Engineer: The target is adenosylcobinamide kinase from Lachnospiraceae: MILIIGGAYQGKQSYASKTYNLTDPDWKDGQTCTIEDLKTAKAVHHFHSFIRRELEEGGSVRDLAEMIWKENPDLIIVTDEVGYGIVPMDAKDREWREACGRVCTKLAAHAAQVVRVCCGIGTQLK

The starting design is an 82-residue minibinder: SRHARLSRADARRVGELARKIFARAGDEVKRAFEQVLRAQGGRQVEALLIMFEEVRDEFADDPEIRAYAEEIIRILREALYP

Modelled complex:
């Protein structure tokens, strides 16, 4: 499992494609993909949007990291680092930001590599 | 300054086009732009290119955003690869 994090529009997906030799068919989009896609894909981006969708549909993301580690331990996961250090104005936005933090903490615990991408440059954290 | 690779006219034009994108795309794009401008290390032009290539691809269905982003990309590429 590889976790790639950073701010929006920092080149995270491009960094991952170059580093891990991925092409367009290898990618699932967290804005539209299903939980079944996560079990079989090589890579997913916009993972923070997948979490938002699950919460908006009344689903739980508590077990999401463990499910991915069990069913697809080689998945490459690209996500924005959402909202850290900012007091949310919206209760749903706060819930989403907190859920992203908890899920990503669990993903990082399982990940063989954690990389932060800033301005197209990857820094290995783990 | 790290804007030494863009002329004042080019920097002003990129800023004008970026604000038009913010008006249509929303605050997330604006915040990312501001984050890139605050980055250290003198790679702002390269980082902006990466950013606007991603914006163009994400907003491919909006012809106005696509056009603004493509012009920004052209200016930045000319500055990096004259």
């Amino acid at each position: 499992m590889i976790l790639i994090i950073g701010g929006a529009y920092q080149g995270k997906q491009s960094y991952a494609s170059k580093t891990y030799n991925l092409t367009d068919p290898d990618w699932k989009d967290g804005q539209t993909c299903t939980i079944e896609d996560l079990k079989t894909a090589k890579a997913v981006h916009h993972f923070h949007s997948f979490i938002r969708r699950e919460l908006e549909e009344g689903g739980s993301v508590r077990d999401l990291a463990e499910m991915i580690w069990k069913e697809n331990p080689d998945l490459i996961i690209v996500t924005d680092e959402v909202g850290y250090g900012i007091v949310p104005m919206d209760a749903k936005d706060r819930e989403w930001r907190e859920a992203c933090g908890r899920v990503c903490t669990k993903l990082a615990a399982h990940a063989a590599q954690v990389v932060r991408v800033c301005c197209g440059i990857g820094t290995q954290l783990k | 300054s790290r804007h030494a690779r863009l002329s004042r006219a080019d920097a002003r034009r990129v800023g004008e086009l970026a604000r038009k994108i913010f008006a249509r795309a929303g605050d997330e794009v604006k915040r990312a732009f501001e984050q890139v401008l605050r980055a250290q290390g003198g790679r702002q032009v390269e980082a902006l290119l990466i950013m606007f290539e991603e914006v163009r691809d994400e907003f491919a269905d909006d012809p106005e955003i696509r056009a603004y982003a493509e012009e920004i990309i052209r200016i930045l590429r000319e500055a990096l690869y004259p």

How does it sit?

Analyst: All structures and outcomes here are computed predictions rather than measurements, so real binding may differ. Binder helices 2 and 3 surround Y9, a tyrosine on a target loop. V29, A32, M51, E54, V55 and E58 pack against it, and E58 also hydrogen-bonds to it. E54 hydrogen-bonds to the backbone of target G11. A47 rests against target C119 and R43 against target I121, while E28 contacts target A8 near the like charge of target D80.

Engineer: What happens with A to M at binder position 39, E to V at 54 and V to I at 55?

Analyst: Predicted binding is reduced, and the binder has no reliable placement. Valine cannot make E54's hydrogen bond to target G11, a plausible cause, though the three substitutions cannot be separated.

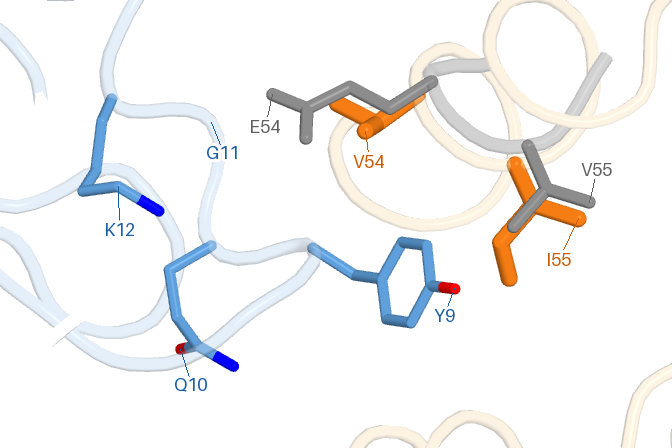
E54V and V55I beside target Y9, Q10, G11 and K12, with old side chains gray, new ones orange and target residues blue. In every panel, a dashed line is a polar contact in that particular model; the text counts only contacts that most of the models share.

Engineer: How about R to A at 43, M to A at 51 and A to I at 79?

Analyst: They reduce predicted binding. Position 43 loses target I121, position 51 now only grazes target Y9, and 79 stays outside the interface. Binder F33 gains packing against that tyrosine while E58 loses it, so thinner packing overall may be responsible.

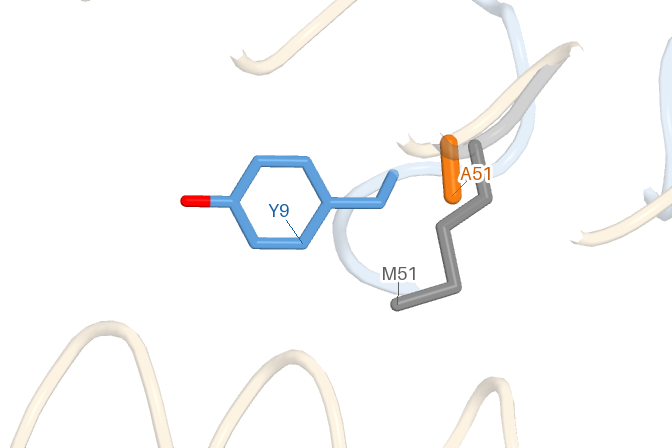
M51A beside target Y9.

Engineer: And V to F at 29 with E to I at 58?

Analyst: Predicted binding is greatly reduced, with no dependable arrangement of the complex. Both original residues contact target Y9. Phenylalanine may crowd its ring, and isoleucine has no side-chain oxygen to accept a hydrogen bond.

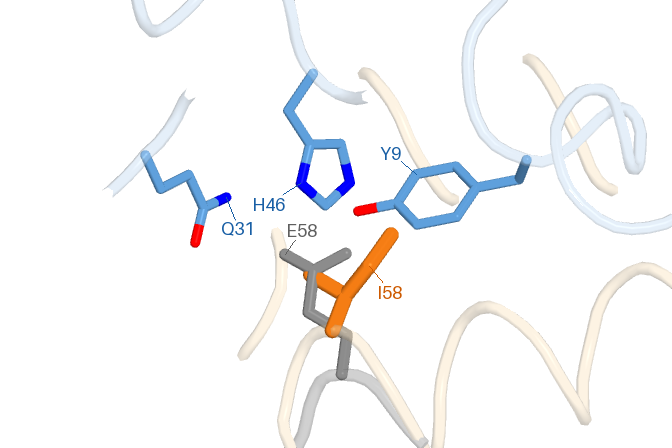
E58I with target Y9, Q31 and H46.

Engineer: What about R to I at 43 and E to D at 58?

Analyst: This pair improves predicted binding and gives us the current lead. I43 keeps the contact with target I121, and the shorter D58 still packs against and hydrogen-bonds to target Y9. Binder R31 also gains contact with target I86. Isoleucine may suit its nonpolar neighbor, or aspartate may hold the bond with less flexibility to lose.

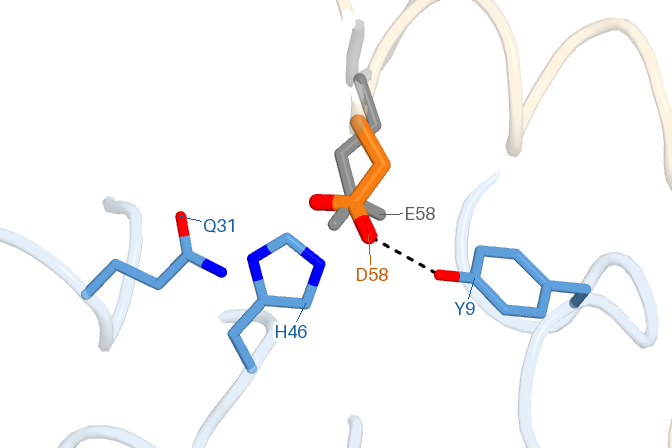
E58D with target Y9, Q31 and H46.

Engineer: On that lead, what do E to A at 28 and E to F at 54 do?

Analyst: Predicted binding is sharply reduced, and the placement becomes uncertain. Alanine removes a possible repulsion from target D80, but phenylalanine adds bulk and cannot hydrogen-bond to target G11, which may outweigh any relief.

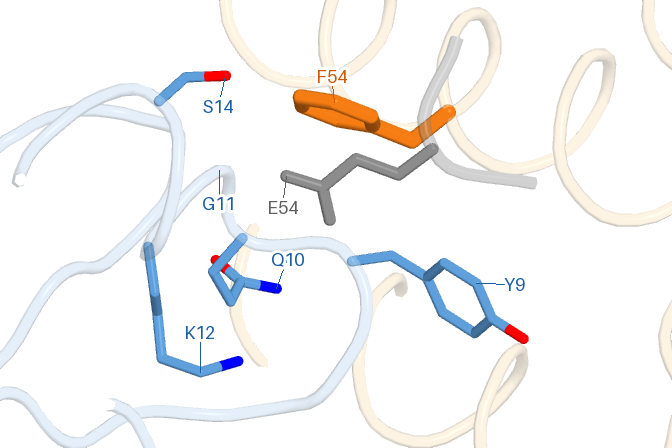
E54F with target Y9, Q10, G11, K12 and S14.

Engineer: And Q to T at 35, A to W at 47 and V to F at 55?

Analyst: They greatly reduce predicted binding, leaving no convincing fit. In the lead, Q35 hydrogen-bonds to target Q10, A47 meets target C119 and V55 meets target Y9. Threonine may not reach its partner, and the aromatic rings may be too large.

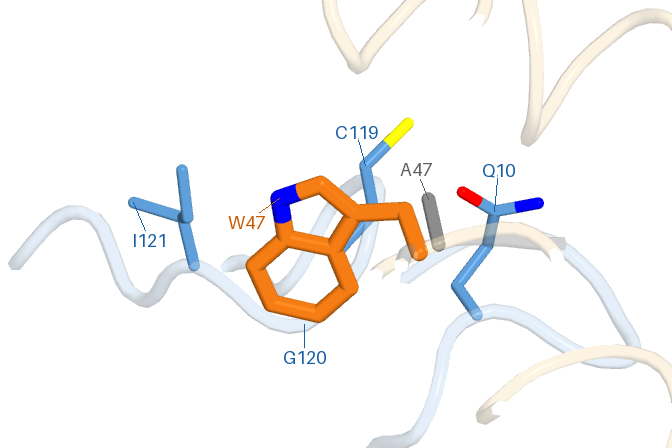
A47W laid onto the earlier design's pose, with target Q10, C119, G120 and I121.

Engineer: What comes of V to A at 36 and L to M at 37?

Analyst: Predicted binding is improved, making this the current lead. The contacts do not explain why. Position 36 still brushes target C119 but no longer Q10, neither residue at 37 contacts the target consistently, and binder R31 loses its packing against target I86.

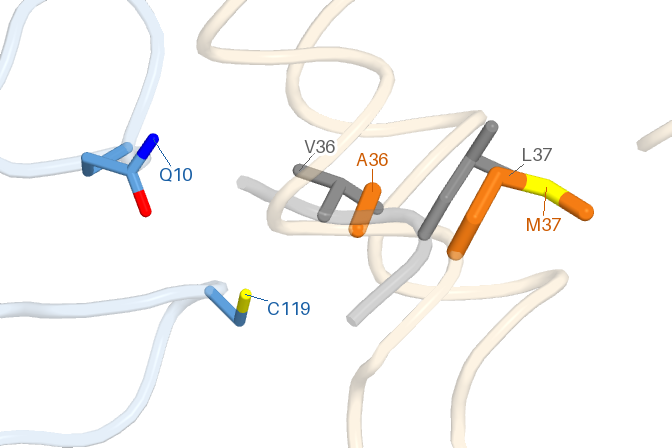
V36A and L37M with target Q10 and C119.

Engineer: How about A to L at 39 and I to L at 50?

Analyst: Predicted binding is essentially unchanged, so the lead stays. In the binder's loop, L39 turns a faint contact with target C119 into real packing. L50 only skims target G11, S14 and G120, and M51 stops packing against target Y9. The gain and loss may cancel.

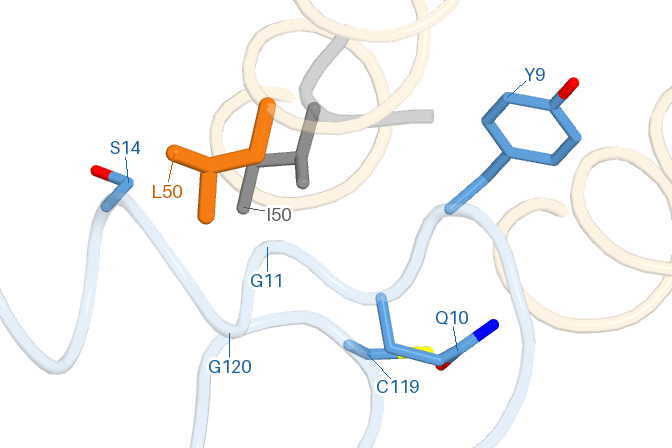
I50L with target Y9, Q10, G11, S14, C119 and G120.

Engineer: Suppose those two substitutions come with M to A at 51?

Analyst: Then predicted binding is greatly reduced against the lead, and the binder cannot be placed reliably. Only position 51 differs from the previous design, so alanine is costly in this setting. Perhaps changing both 50 and 51 leaves too little support near target Y9.

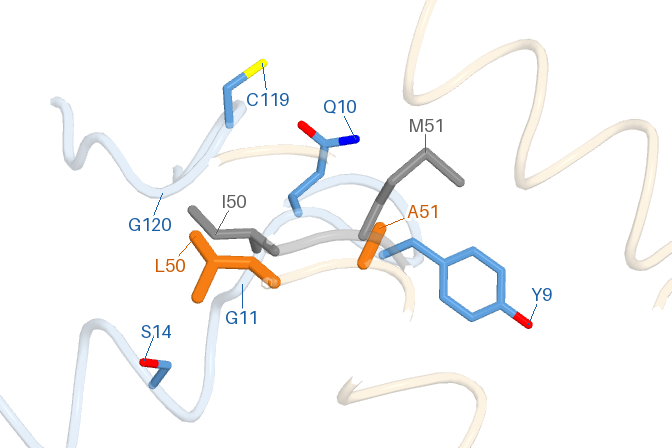
I50L and M51A with target Y9, Q10, G11, S14, C119 and G120.

Engineer: And A to L at 39, I to A at 43 and M to A at 51?

Analyst: Predicted binding is improved, and all three enter the current lead. L39 presses against target C119, possibly compensating as A43 gives up light contacts with target C119 and I121 and A51 only grazes target Y9. Unlike the previous design, this one keeps I50 and shortens 43, so the effect of A51 appears to depend on its surroundings.

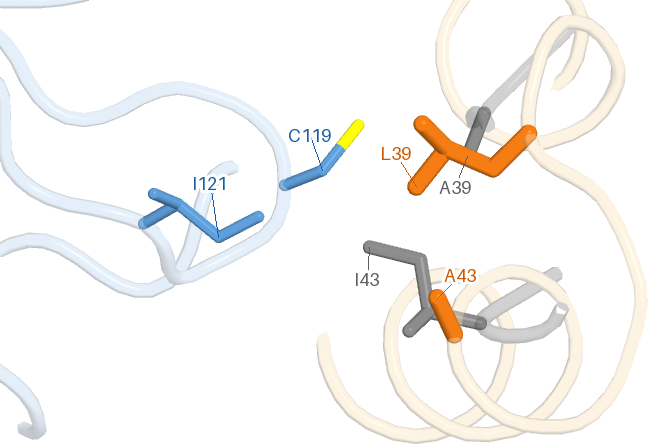
A39L and I43A with target C119 and I121.

Engineer: What about A to W at 47 with F to L at 59?

Analyst: Predicted binding is strongly reduced, and no clear pose emerges. Tryptophan probably overfills the space where A47 meets target C119, although replacing F59, which lightly touches target Y9, could contribute.

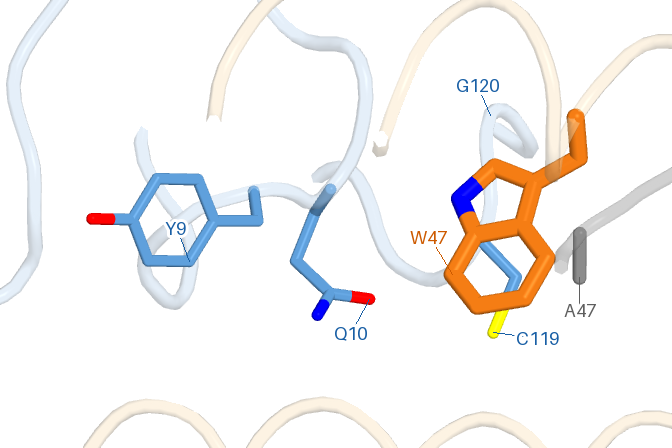
A47W with target Y9, Q10, C119 and G120.

Engineer: How do D to L at 27, A to V at 47 and E to N at 54 fare?

Analyst: They greatly reduce predicted binding and leave the placement unresolved. D27 only skims target V87, so the other substitutions are likelier causes. Even valine may crowd target C119, and asparagine may be too short to reach the backbone of target G11.

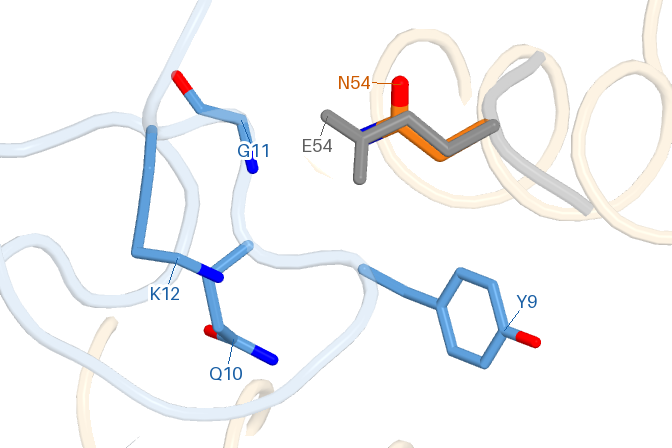
E54N laid onto the earlier design's pose, with target Y9, Q10, G11 and K12.

Engineer: What if three positions revert, with A to V at 36, M to L at 37 and A to M at 51?

Analyst: Predicted binding is much reduced, for no reason evident in the contacts. V36 gains packing against target C119, L37 has no lasting contact, and M51 only brushes target Y9. Added contact alone does not guarantee a better prediction.

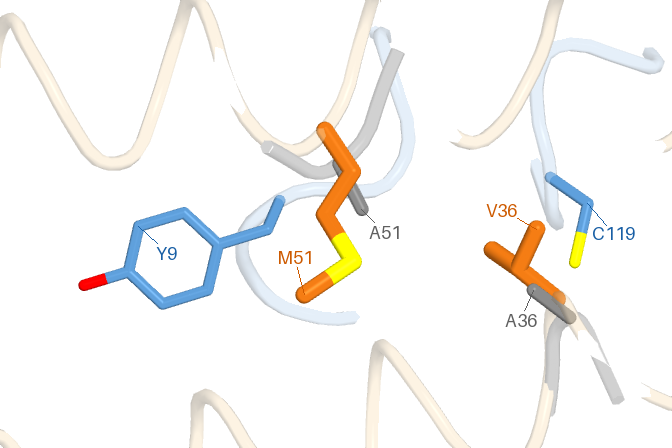
A36V and A51M with target Y9 and C119.

Engineer: And A to L at 47 with V to F at 55?

Analyst: That pair sharply reduces predicted binding, with no trustworthy pose. Both enlarge residues already lying against the target, at C119 and Y9 respectively, so they may push helix 3 away.

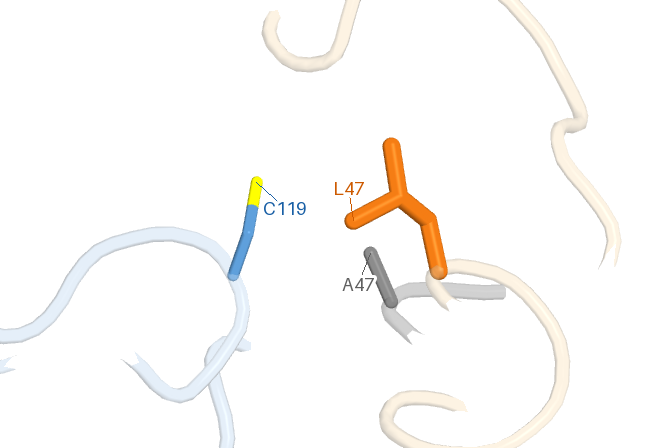
A47L beside target C119.

Engineer: What about I to E at 50, V to L at 55 and D to E at 58?

Analyst: Predicted binding is greatly reduced, although E50 gains a hydrogen bond to target S14 and both 55 and 58 keep their contacts with target Y9. The contacts offer no clear cause. Partly burying a charge at 50 might cost more than the bond returns.

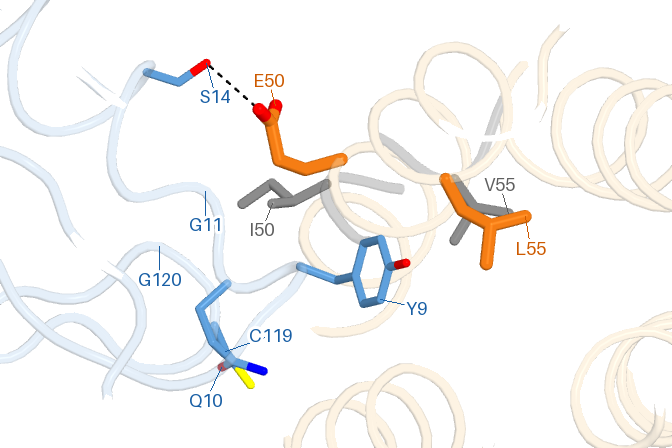
I50E and V55L with target Y9, Q10, G11, S14, C119 and G120.

Engineer: And A to K at 36, A to I at 51 and E to R at 54?

Analyst: These strongly reduce predicted binding. The binder sits differently, and none of the new residues holds a target contact. Arginine reverses the charge that faces the backbone of target G11, and lysine adds length and charge near target C119. Either could disfavor the earlier arrangement.

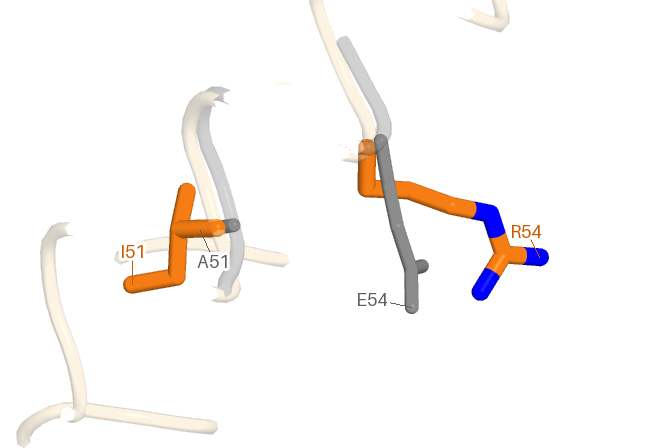
E54R and A51I, with the old binder laid onto the new pose and no target residue close enough to draw.

Engineer: Which design is best overall?

Analyst: It is the current lead, with predicted binding greatly improved over the start and a confidently modelled interface. It carries V to A at 36, L to M at 37, A to L at 39, R to A at 43, M to A at 51 and E to D at 58.

Its sequence is: SRHARLSRADARRVGELARKIFARAGDEVKRAFEQAMRLQGGAQVEALLIAFEEVRDDFADDPEIRAYAEEIIRILREALYP

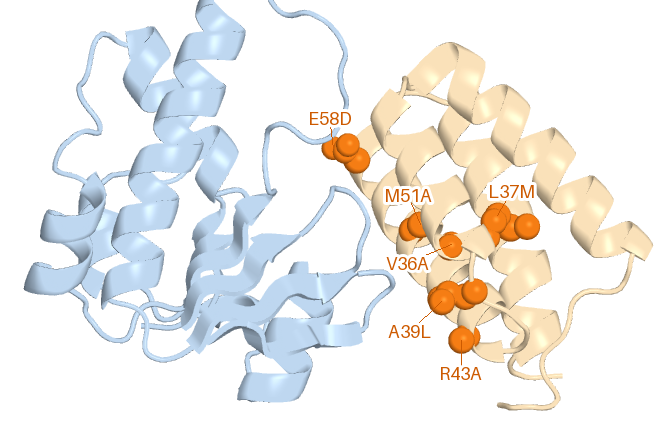
The whole final complex, with the target pale blue, the binder pale orange and side chains that differ from the start as orange spheres.

Engineer: What does this target want from a binder?

Analyst: The predictions favor surrounding target Y9 with compact nonpolar side chains at binder positions 29, 32 and 55. Two acids add packing and hydrogen bonds: glutamate at 54 bonds to the backbone of target G11, and aspartate at 58 to the tyrosine. Binder E28 rests against target A8 despite the nearby like charge.

Around target C119, they favor a small alanine at 47, leucine at 39 and glutamine at 35, which also contacts target C118. They also favor binder A36 with M37, and alanines at 43 and 51 alongside L39 and I50.

They disfavor designs that replace E54, enlarge 47, put aromatic rings at 29 or 55, or add charge at 36 or 50. Those substitutions all come in combinations, so the strongest warnings are the recurring ones: keep glutamate at 54, alanine at 47 and valine at 55.